Client: This site mixes greasy side chains with exposed backbone, so a binder has to cover the one while finding hydrogen-bond partners for the other. The target is the chloroplastic 20 kDa chaperonin from Carpediemonas membranifera.

Target sequence: MPLTTVAGLKPLFNNVLLKKIVESRKVGGVILPDTARTPLQQATVIAAGPGSYNQAGQLIATSVKEDDKVLFSDFAGHKLSVMGDEYIMVRDSDIIAKLP

Starting minibinder, 71 residues: SDREEFMRAAEEAGSVDEFVRLVNEVLERVEARYLARYKSGRISQDEFGRRMMAIQARAFAEFDRRLRARQ

In silico complex, binder last:
Amino acid sequence: MPLTTVAGLKPLFNNVLLKKIVESRKVGGVILPDTARTPLQQATVIAAGPGSYNQAGQLIATSVKEDDKVLFSDFAGHKLSVMGDEYIMVRDSDIIAKLP
Amino acid sequence: SDREEFMRAAEEAGSVDEFVRLVNEVLERVEARYLARYKSGRISQDEFGRRMMAIQARAFAEFDRRLRARQ
Repeated sequence: MPLTTVAGLKPLFNNVLLKKIVESRKVGGVILPDTARTPLQQATVIAAGPGSYNQAGQLIATSVKEDDKVLFSDFAGHKLSVMGDEYIMVRDSDIIAKLP
Repeated sequence: SDREEFMRAAEEAGSVDEFVRLVNEVLERVEARYLARYKSGRISQDEFGRRMMAIQARAFAEFDRRLRARQ
């Protein structure tokens, strides 16, 4: 119930609400590129806003949707806490890749 | 103000579902106002994004406070 309620507060603009995935082991033994400069994190998309606008005023839709798994840079993310659970809100541009 | 409008909606809600609905309505109105400012050139896209992040963070903070108060 609380998780679905959190997803119900829709992000605005190209903001994306993420929940970090806590792994107890390496992901497939693969070293993620260049983590020394920007730590890459895995997360599940909880909710995604409609998008940003280009210089012509056209909507550029957010590239991810609910339940997508993503790699993101949490350097500029905004940390949120709801009922002791931690979430991070980022812009769509901070998402590096969708994961299978 | 945007904050006062938000708090009024939050106080009016009698359930978690009502809070989400009423707050989303306020957030949509605020976004529409900032979108108009962006389209008219009064704010940049970066300013638009920063303002949307700020009001969204406030919404989650109030949501957390109300959930904790209802425990």

What are we judging by?

Consultant: Every structure and outcome here is computed from a model of the interface, not measured. Each design edits the best design so far and is compared with it. The binder meets the target mainly through helices 2 and 3.

Client: Is the Tyr38Ser/Asp46Glu variant a stronger binder?

Consultant: No, it's predicted to be weaker. On helix 2, Tyr38 lies against target Tyr53 and hydrogen-bonds to the backbone there and at Asn54. Serine keeps none of this, probably for lack of reach. Position 46 only grazes target Arg91 either way.

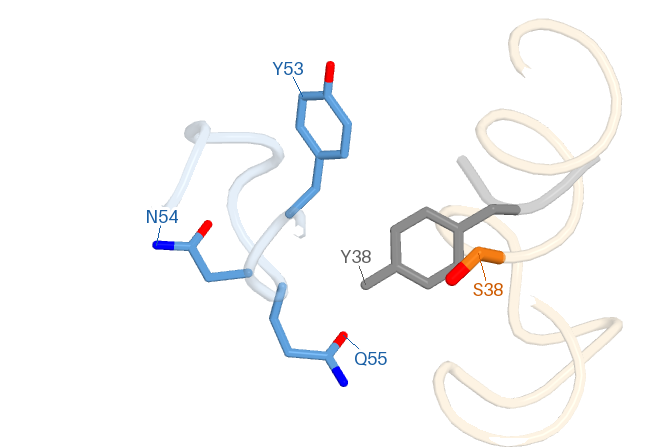
Tyr38Ser near target Tyr53 and Asn54, with the old side chain gray, the new one orange and the target blue. In every panel, a dashed line is a polar contact in that particular model; the description keeps to bonds found in a majority of the models.

Client: Any binding benefit from Glu31Lys/Tyr38Arg/Gly49Trp?

Consultant: None, it's a predicted liability. Lys31 touches target Phe13 but loses glutamate's hydrogen bond to that backbone, and Arg38 finds no lasting partner. Trp49, on helix 3, reaches target Asn15, His78 and Arg91, yet the binder's hold on target Tyr53 loosens.

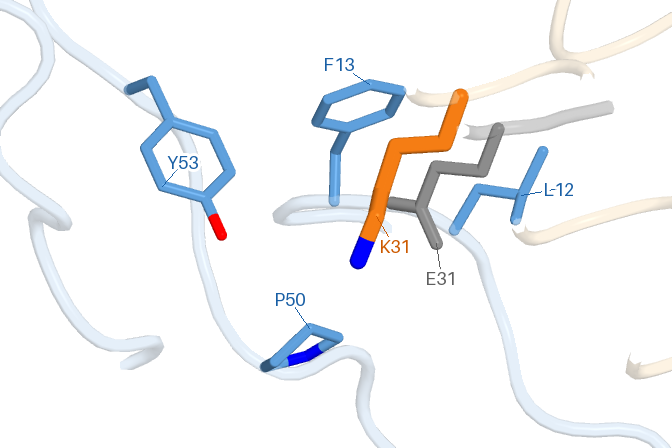
Glu31Lys beside target Leu12 and Phe13.

Client: Does Leu27Val/Gln56Lys/Phe63Tyr weaken binding?

Consultant: Yes, severely in the model, which cannot place the binder reliably. Leu27 covers target Leu12, Gln56 bonds to that residue's backbone, and Phe63 sits among target Thr5, Val6, Leu9 and Val82. Any of the three edits could be responsible.

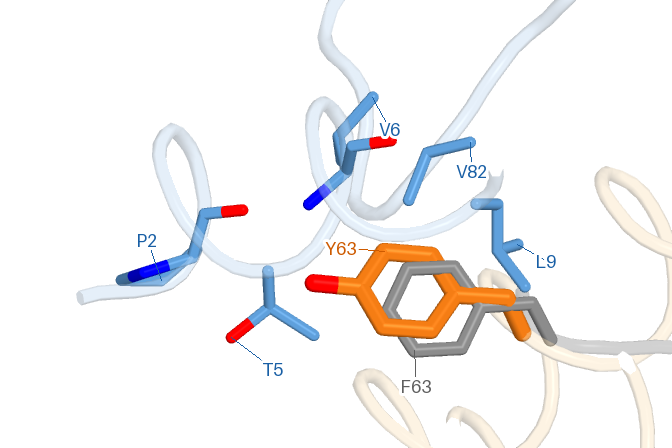
Phe63Tyr, overlaid on the earlier pose, near target Val6, Leu9 and Val82.

Client: Would swapping the best design so far for Met53Phe/Phe60Ile improve our hit?

Consultant: Yes, a predicted improvement, so both carry forward. Binder Phe53 keeps methionine's contacts with target His78, Met89 and Val90, trading Asn15 for Arg91. Ile60 touches only target Val6 and Leu80, while binder Met52 gains a backbone hydrogen bond to target Asn15. The smaller side chain at 60 may let helix 3 settle better, but neither edit is isolated.

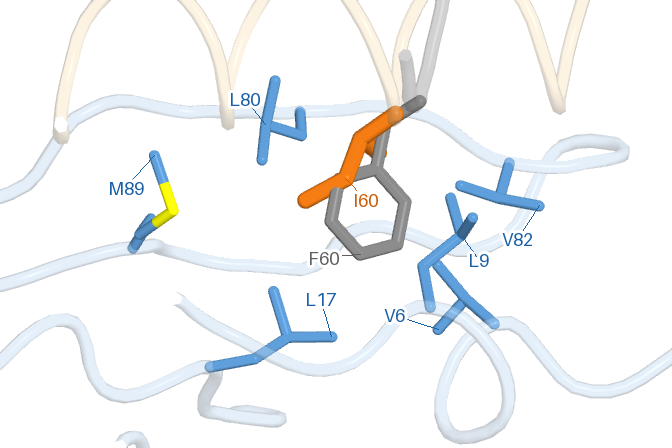
Phe60Ile among target Val6, Leu9, Leu17 and Leu80.

Client: Is binding impaired by Leu27Lys/Gln45His/Ile55Leu?

Consultant: Yes, predicted binding is badly impaired, and no dependable complex emerges. Leu27 and, marginally, Ile55 touch target Leu12, while Gln45 bonds to the backbone of target Tyr53. Those contacts don't reveal the cause.

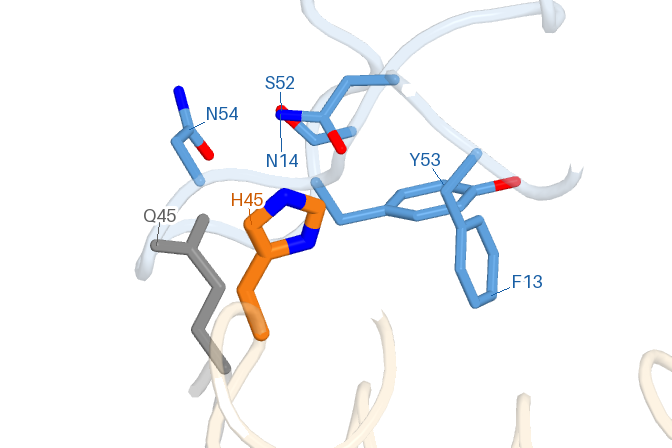
Gln45His near target Phe13, Ser52 and Tyr53.

Client: Is Tyr38Leu/Asp64Gly a stronger binder?

Consultant: No, it's expected to be much weaker. Leu38 still meets target Tyr53, and a backbone bond to target Gln55 replaces the bond to Asn54. Gly64 abandons aspartate's contacts with target Ser81 and Val82 and its bond to the Met83 backbone. Glycine may also loosen helix 3.

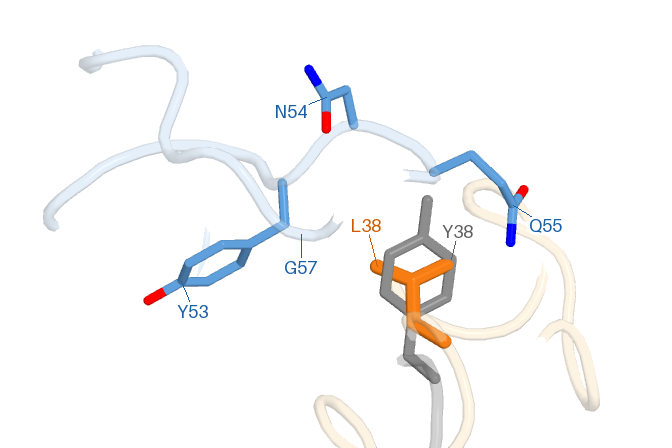
Tyr38Leu beside target Tyr53, Asn54 and Gln55.

Client: Any benefit from Leu27Lys/Lys39Arg/Gln56Asp?

Consultant: Yes, a predicted benefit, and all three stay. Lys27 still covers target Leu12 with its carbon chain and adds a hydrogen bond to the Lys10 backbone. Asp56 keeps the bond to the target's Leu12 backbone and gains one to Asn15. Arg39 only skims the target, so the new bonds are the likelier explanation. Lysine at 27 is evidently not harmful in every setting.

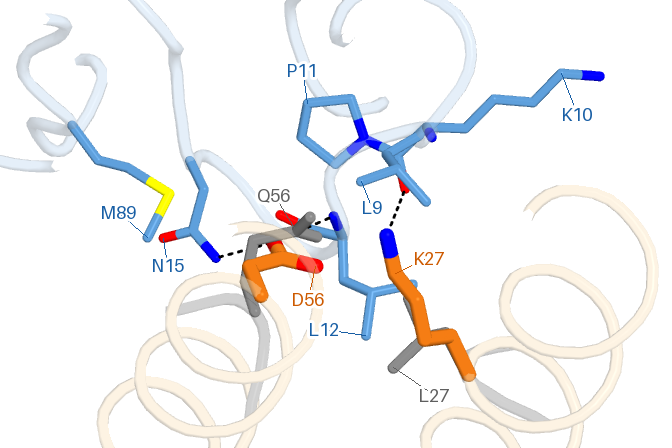
Gln56Asp and Leu27Lys with target Lys10, Leu12 and Asn15.

Client: Does Tyr38Val/Gly49Glu/Ile60Val weaken binding?

Consultant: Yes, the model says it does. Val38 loses the bond to target Asn54, and the shorter Val60 no longer reaches target Leu17. Glu49 forms a salt bridge with target Arg91 in place of glycine's backbone bond, but binder Gln45 and Phe48 both let go of target Tyr53.

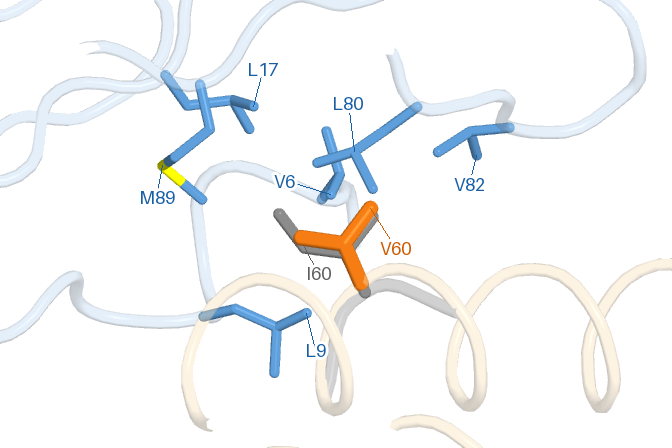
Ile60Val near target Val6, Leu17 and Leu80.

Client: Would switching to Met52Val/Phe53Asn improve our hit?

Consultant: No, it's a major predicted setback, with no trustworthy pose. Met52 covers target Leu12 and Phe13, and binder Phe53 covers target His78, Met89 and Val90. Shortening one and making the other polar probably strips the nonpolar center of the interface.

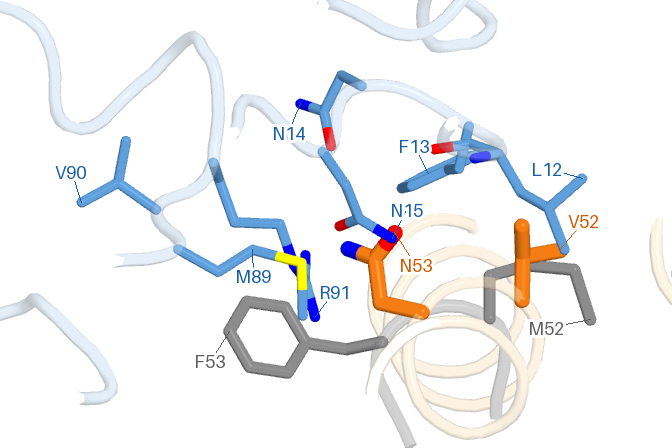
Phe53Asn and Met52Val, overlaid on the earlier pose, near target Leu12, Phe13 and Met89.

Client: Is binding impaired by Phe19Tyr/Arg39Gln/Ile60Asn?

Consultant: Yes, heavily by prediction, and the binder's placement becomes uncertain. Phe19 and Arg39 hardly meet the target, whereas Ile60 nestles against target Val6, Leu17 and Leu80. I suspect Asn60, since those side chains offer an amide no hydrogen bonds.

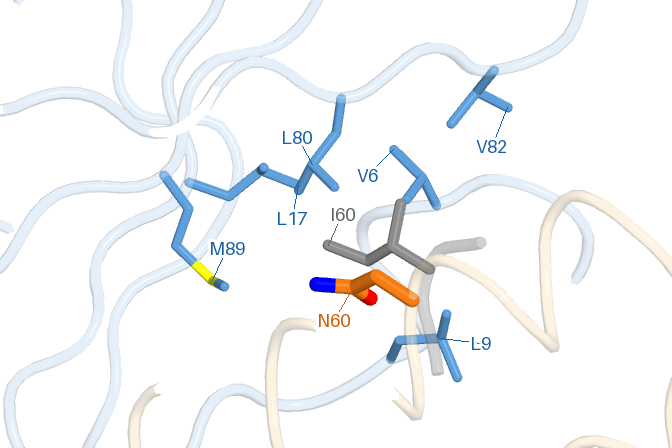
Ile60Asn, overlaid on the earlier pose, among target Val6, Leu17 and Leu80.

Client: Is Asp64Glu/Arg68Asp a stronger binder?

Consultant: No, it's modelled as far weaker. Near the end of helix 3, Glu64 shifts to target Leu80 and loses the Met83 backbone bond, while Asp68 drops arginine's faint contact with Met83. Glutamate keeps aspartate's charge, so length may matter at 64.

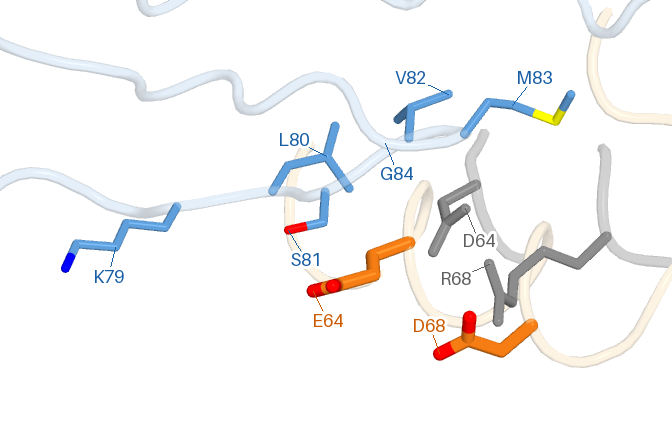
Asp64Glu and Arg68Asp along target Leu80, Val82 and Met83.

Client: Any benefit from Arg39Phe/Gly49Gln/Ala57Tyr?

Consultant: None, the prediction is a loss. Each adds contacts: Phe39 with target Tyr53 and Gly57, Gln49 with target Phe13 and Asn14, and Tyr57 with target Leu80. Yet binder Gln45 and Phe48 again release target Tyr53. That accompanies tryptophan, glutamate and glutamine at 49, hinting that a side chain there pushes the helix away.

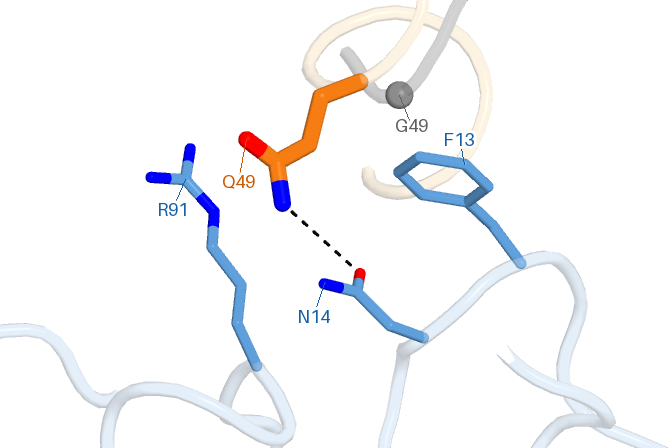
Gly49Gln near target Phe13, Asn14 and Arg91.

Client: Does Arg3Glu/Phe53Met weaken binding?

Consultant: No, predicted binding looks unaffected, and the best design so far stands. Position 3, on helix 1, is away from the target. Binder Met53 keeps target Met89 and exchanges His78 and Val90 for Asn15 and Arg91. Either large nonpolar residue seems to serve, which hints that Phe60Ile drove the earlier gain.

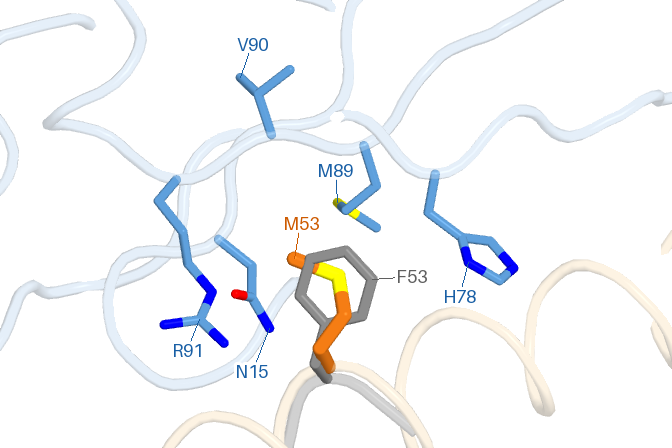
Phe53Met with target Asn15, His78, Met89 and Arg91.

Client: Would moving to Glu31Val/Asp56Thr/Ala57Tyr improve our hit?

Consultant: No, a large setback is expected. Val31 still touches target Leu12, and Tyr57 gains packing and a bond to the target's Lys79 backbone. But Thr56 loses the bond to target Asn15, and binder Asn24 and Gly49 lose theirs to target Lys10 and Arg91. The added bulk apparently cannot make up for them.

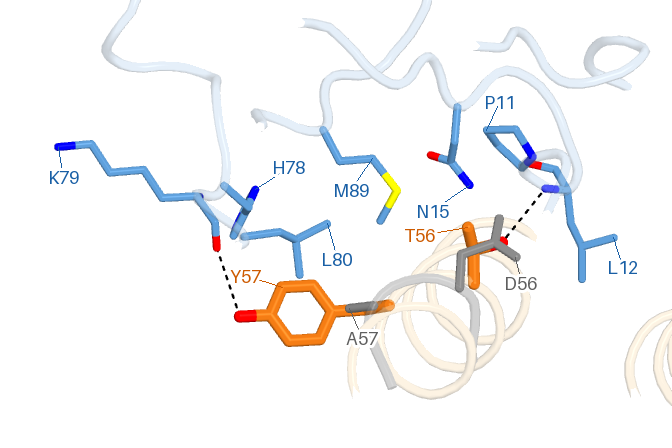
Asp56Thr and Ala57Tyr near target Asn15, Lys79 and Leu80.

Client: Is binding impaired by Phe53Asp/Ile60Ser?

Consultant: Yes, drastically in the prediction, which settles on no credible arrangement. Binder Phe53 covers target Met89 and Val90, and Ile60 covers target Val6, Leu17 and Leu80. Small polar groups would probably shed water there and get little in return.

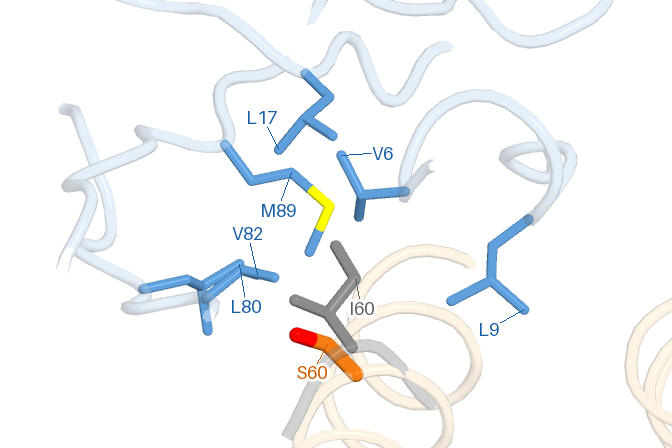
Ile60Ser, overlaid on the earlier pose, near target Val6, Leu17 and Leu80.

Client: Is Arg3Glu/Asn24Ser/Asp56Ile a stronger binder?

Consultant: No, it's predicted to be much weaker, with its position unresolved. Asn24 bonds to the target backbone at Gly8 and Lys10, and Asp56 to target Leu12 and Asn15. Serine may fall short, and isoleucine's side chain cannot hydrogen-bond. Arg3Glu seemed harmless earlier, so those two are the suspects.

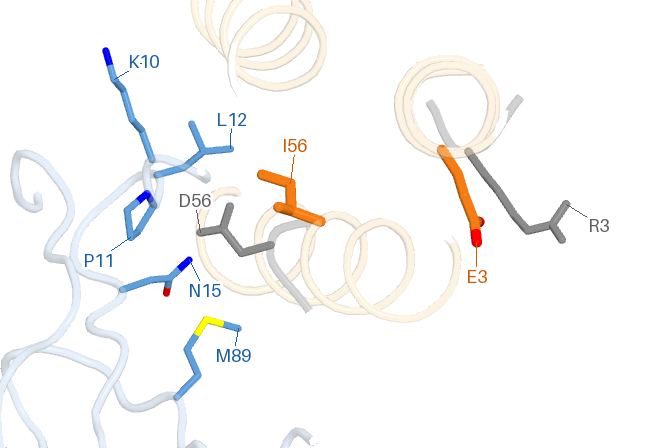
Asp56Ile and Arg3Glu, overlaid on the earlier pose, with target Leu12 and Asn15.

Client: Any benefit from Lys27Ile/Phe53Met/Asp56Thr?

Consultant: None, it's a serious predicted liability. Ile27 keeps target Leu12 but loses the Lys10 backbone bond, and Thr56 loses both of aspartate's bonds. Binder Met53 packs broadly and was tolerated before, so the missing polar links are the likelier cause.

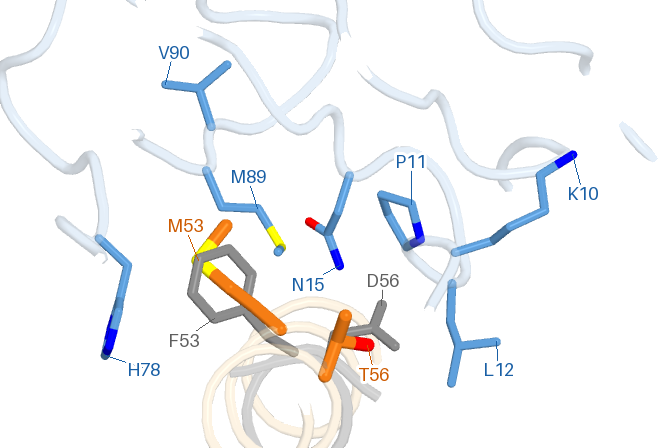
Phe53Met and Asp56Thr near target Leu12, Asn15 and Met89.

Client: Does Tyr38Phe/Gln45His/Phe63Leu weaken binding?

Consultant: No, it's predicted to strengthen it, and all three are kept. Phe38 rests on target Asn54 without tyrosine's hydrogen bond, so the ring may matter more than the hydroxyl. His45 retains the bond to the target's Tyr53 backbone and adds one to Ser52. Leu63 keeps target Thr5, Val6 and Leu9, giving up Thr4 and Val82. The gain can't be assigned to one edit.

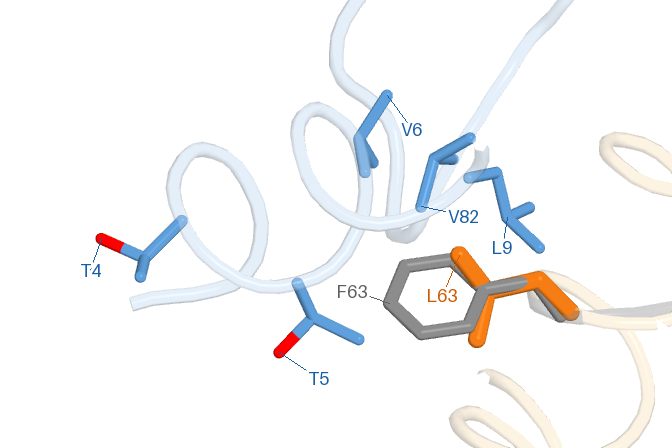
Phe63Leu beside target Thr5, Val6 and Leu9.

Client: Which design is best overall?

Consultant: That last one, with a confidently modelled interface and far better predicted binding than the start. It carries Leu27Lys/Tyr38Phe/Lys39Arg/Gln45His/Met53Phe/Gln56Asp/Phe60Ile/Phe63Leu.

Final sequence: SDREEFMRAAEEAGSVDEFVRLVNEVKERVEARYLARFRSGRISHDEFGRRMFAIDARAIAELDRRLRARQ

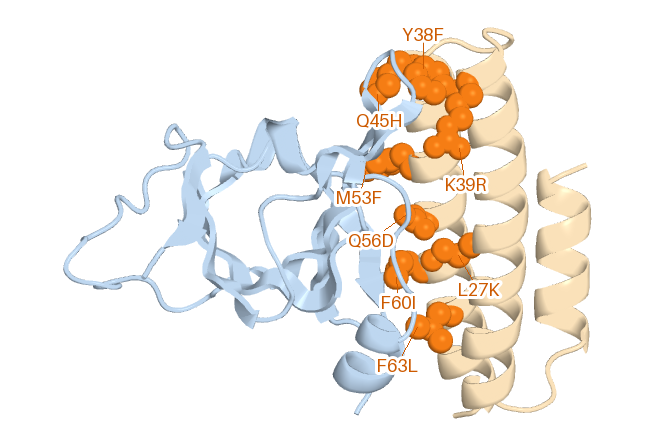
The final complex, target pale blue and binder pale orange, with side chains changed from the start as orange spheres.

Client: So what does this target want from a binder?

Consultant: The predictions favor nonpolar packing interleaved with well-placed hydrogen bonds. Helix 3 supplies most of the packing: Met52 over target Leu12 and Phe13, phenylalanine or methionine at 53 over target Met89, Ile60 against target Leu80, and Leu63 against target Val6 and Leu9.

They also favor polar partners for the target's backbone: Asn24 and Lys27 at Lys10, Asp56 at Leu12 and also the Asn15 side chain, His45 at Tyr53, and Asp64 at Met83. The better designs keep an aromatic ring at binder position 38 and glycine at 49.

They disfavor small polar residues at binder positions 53 and 60, bulk at 49 or 57, and replacing Asp56 or Asp64. Since the edits come in groups, each preference is an inference, and extra contacts seem to help little when they displace existing ones.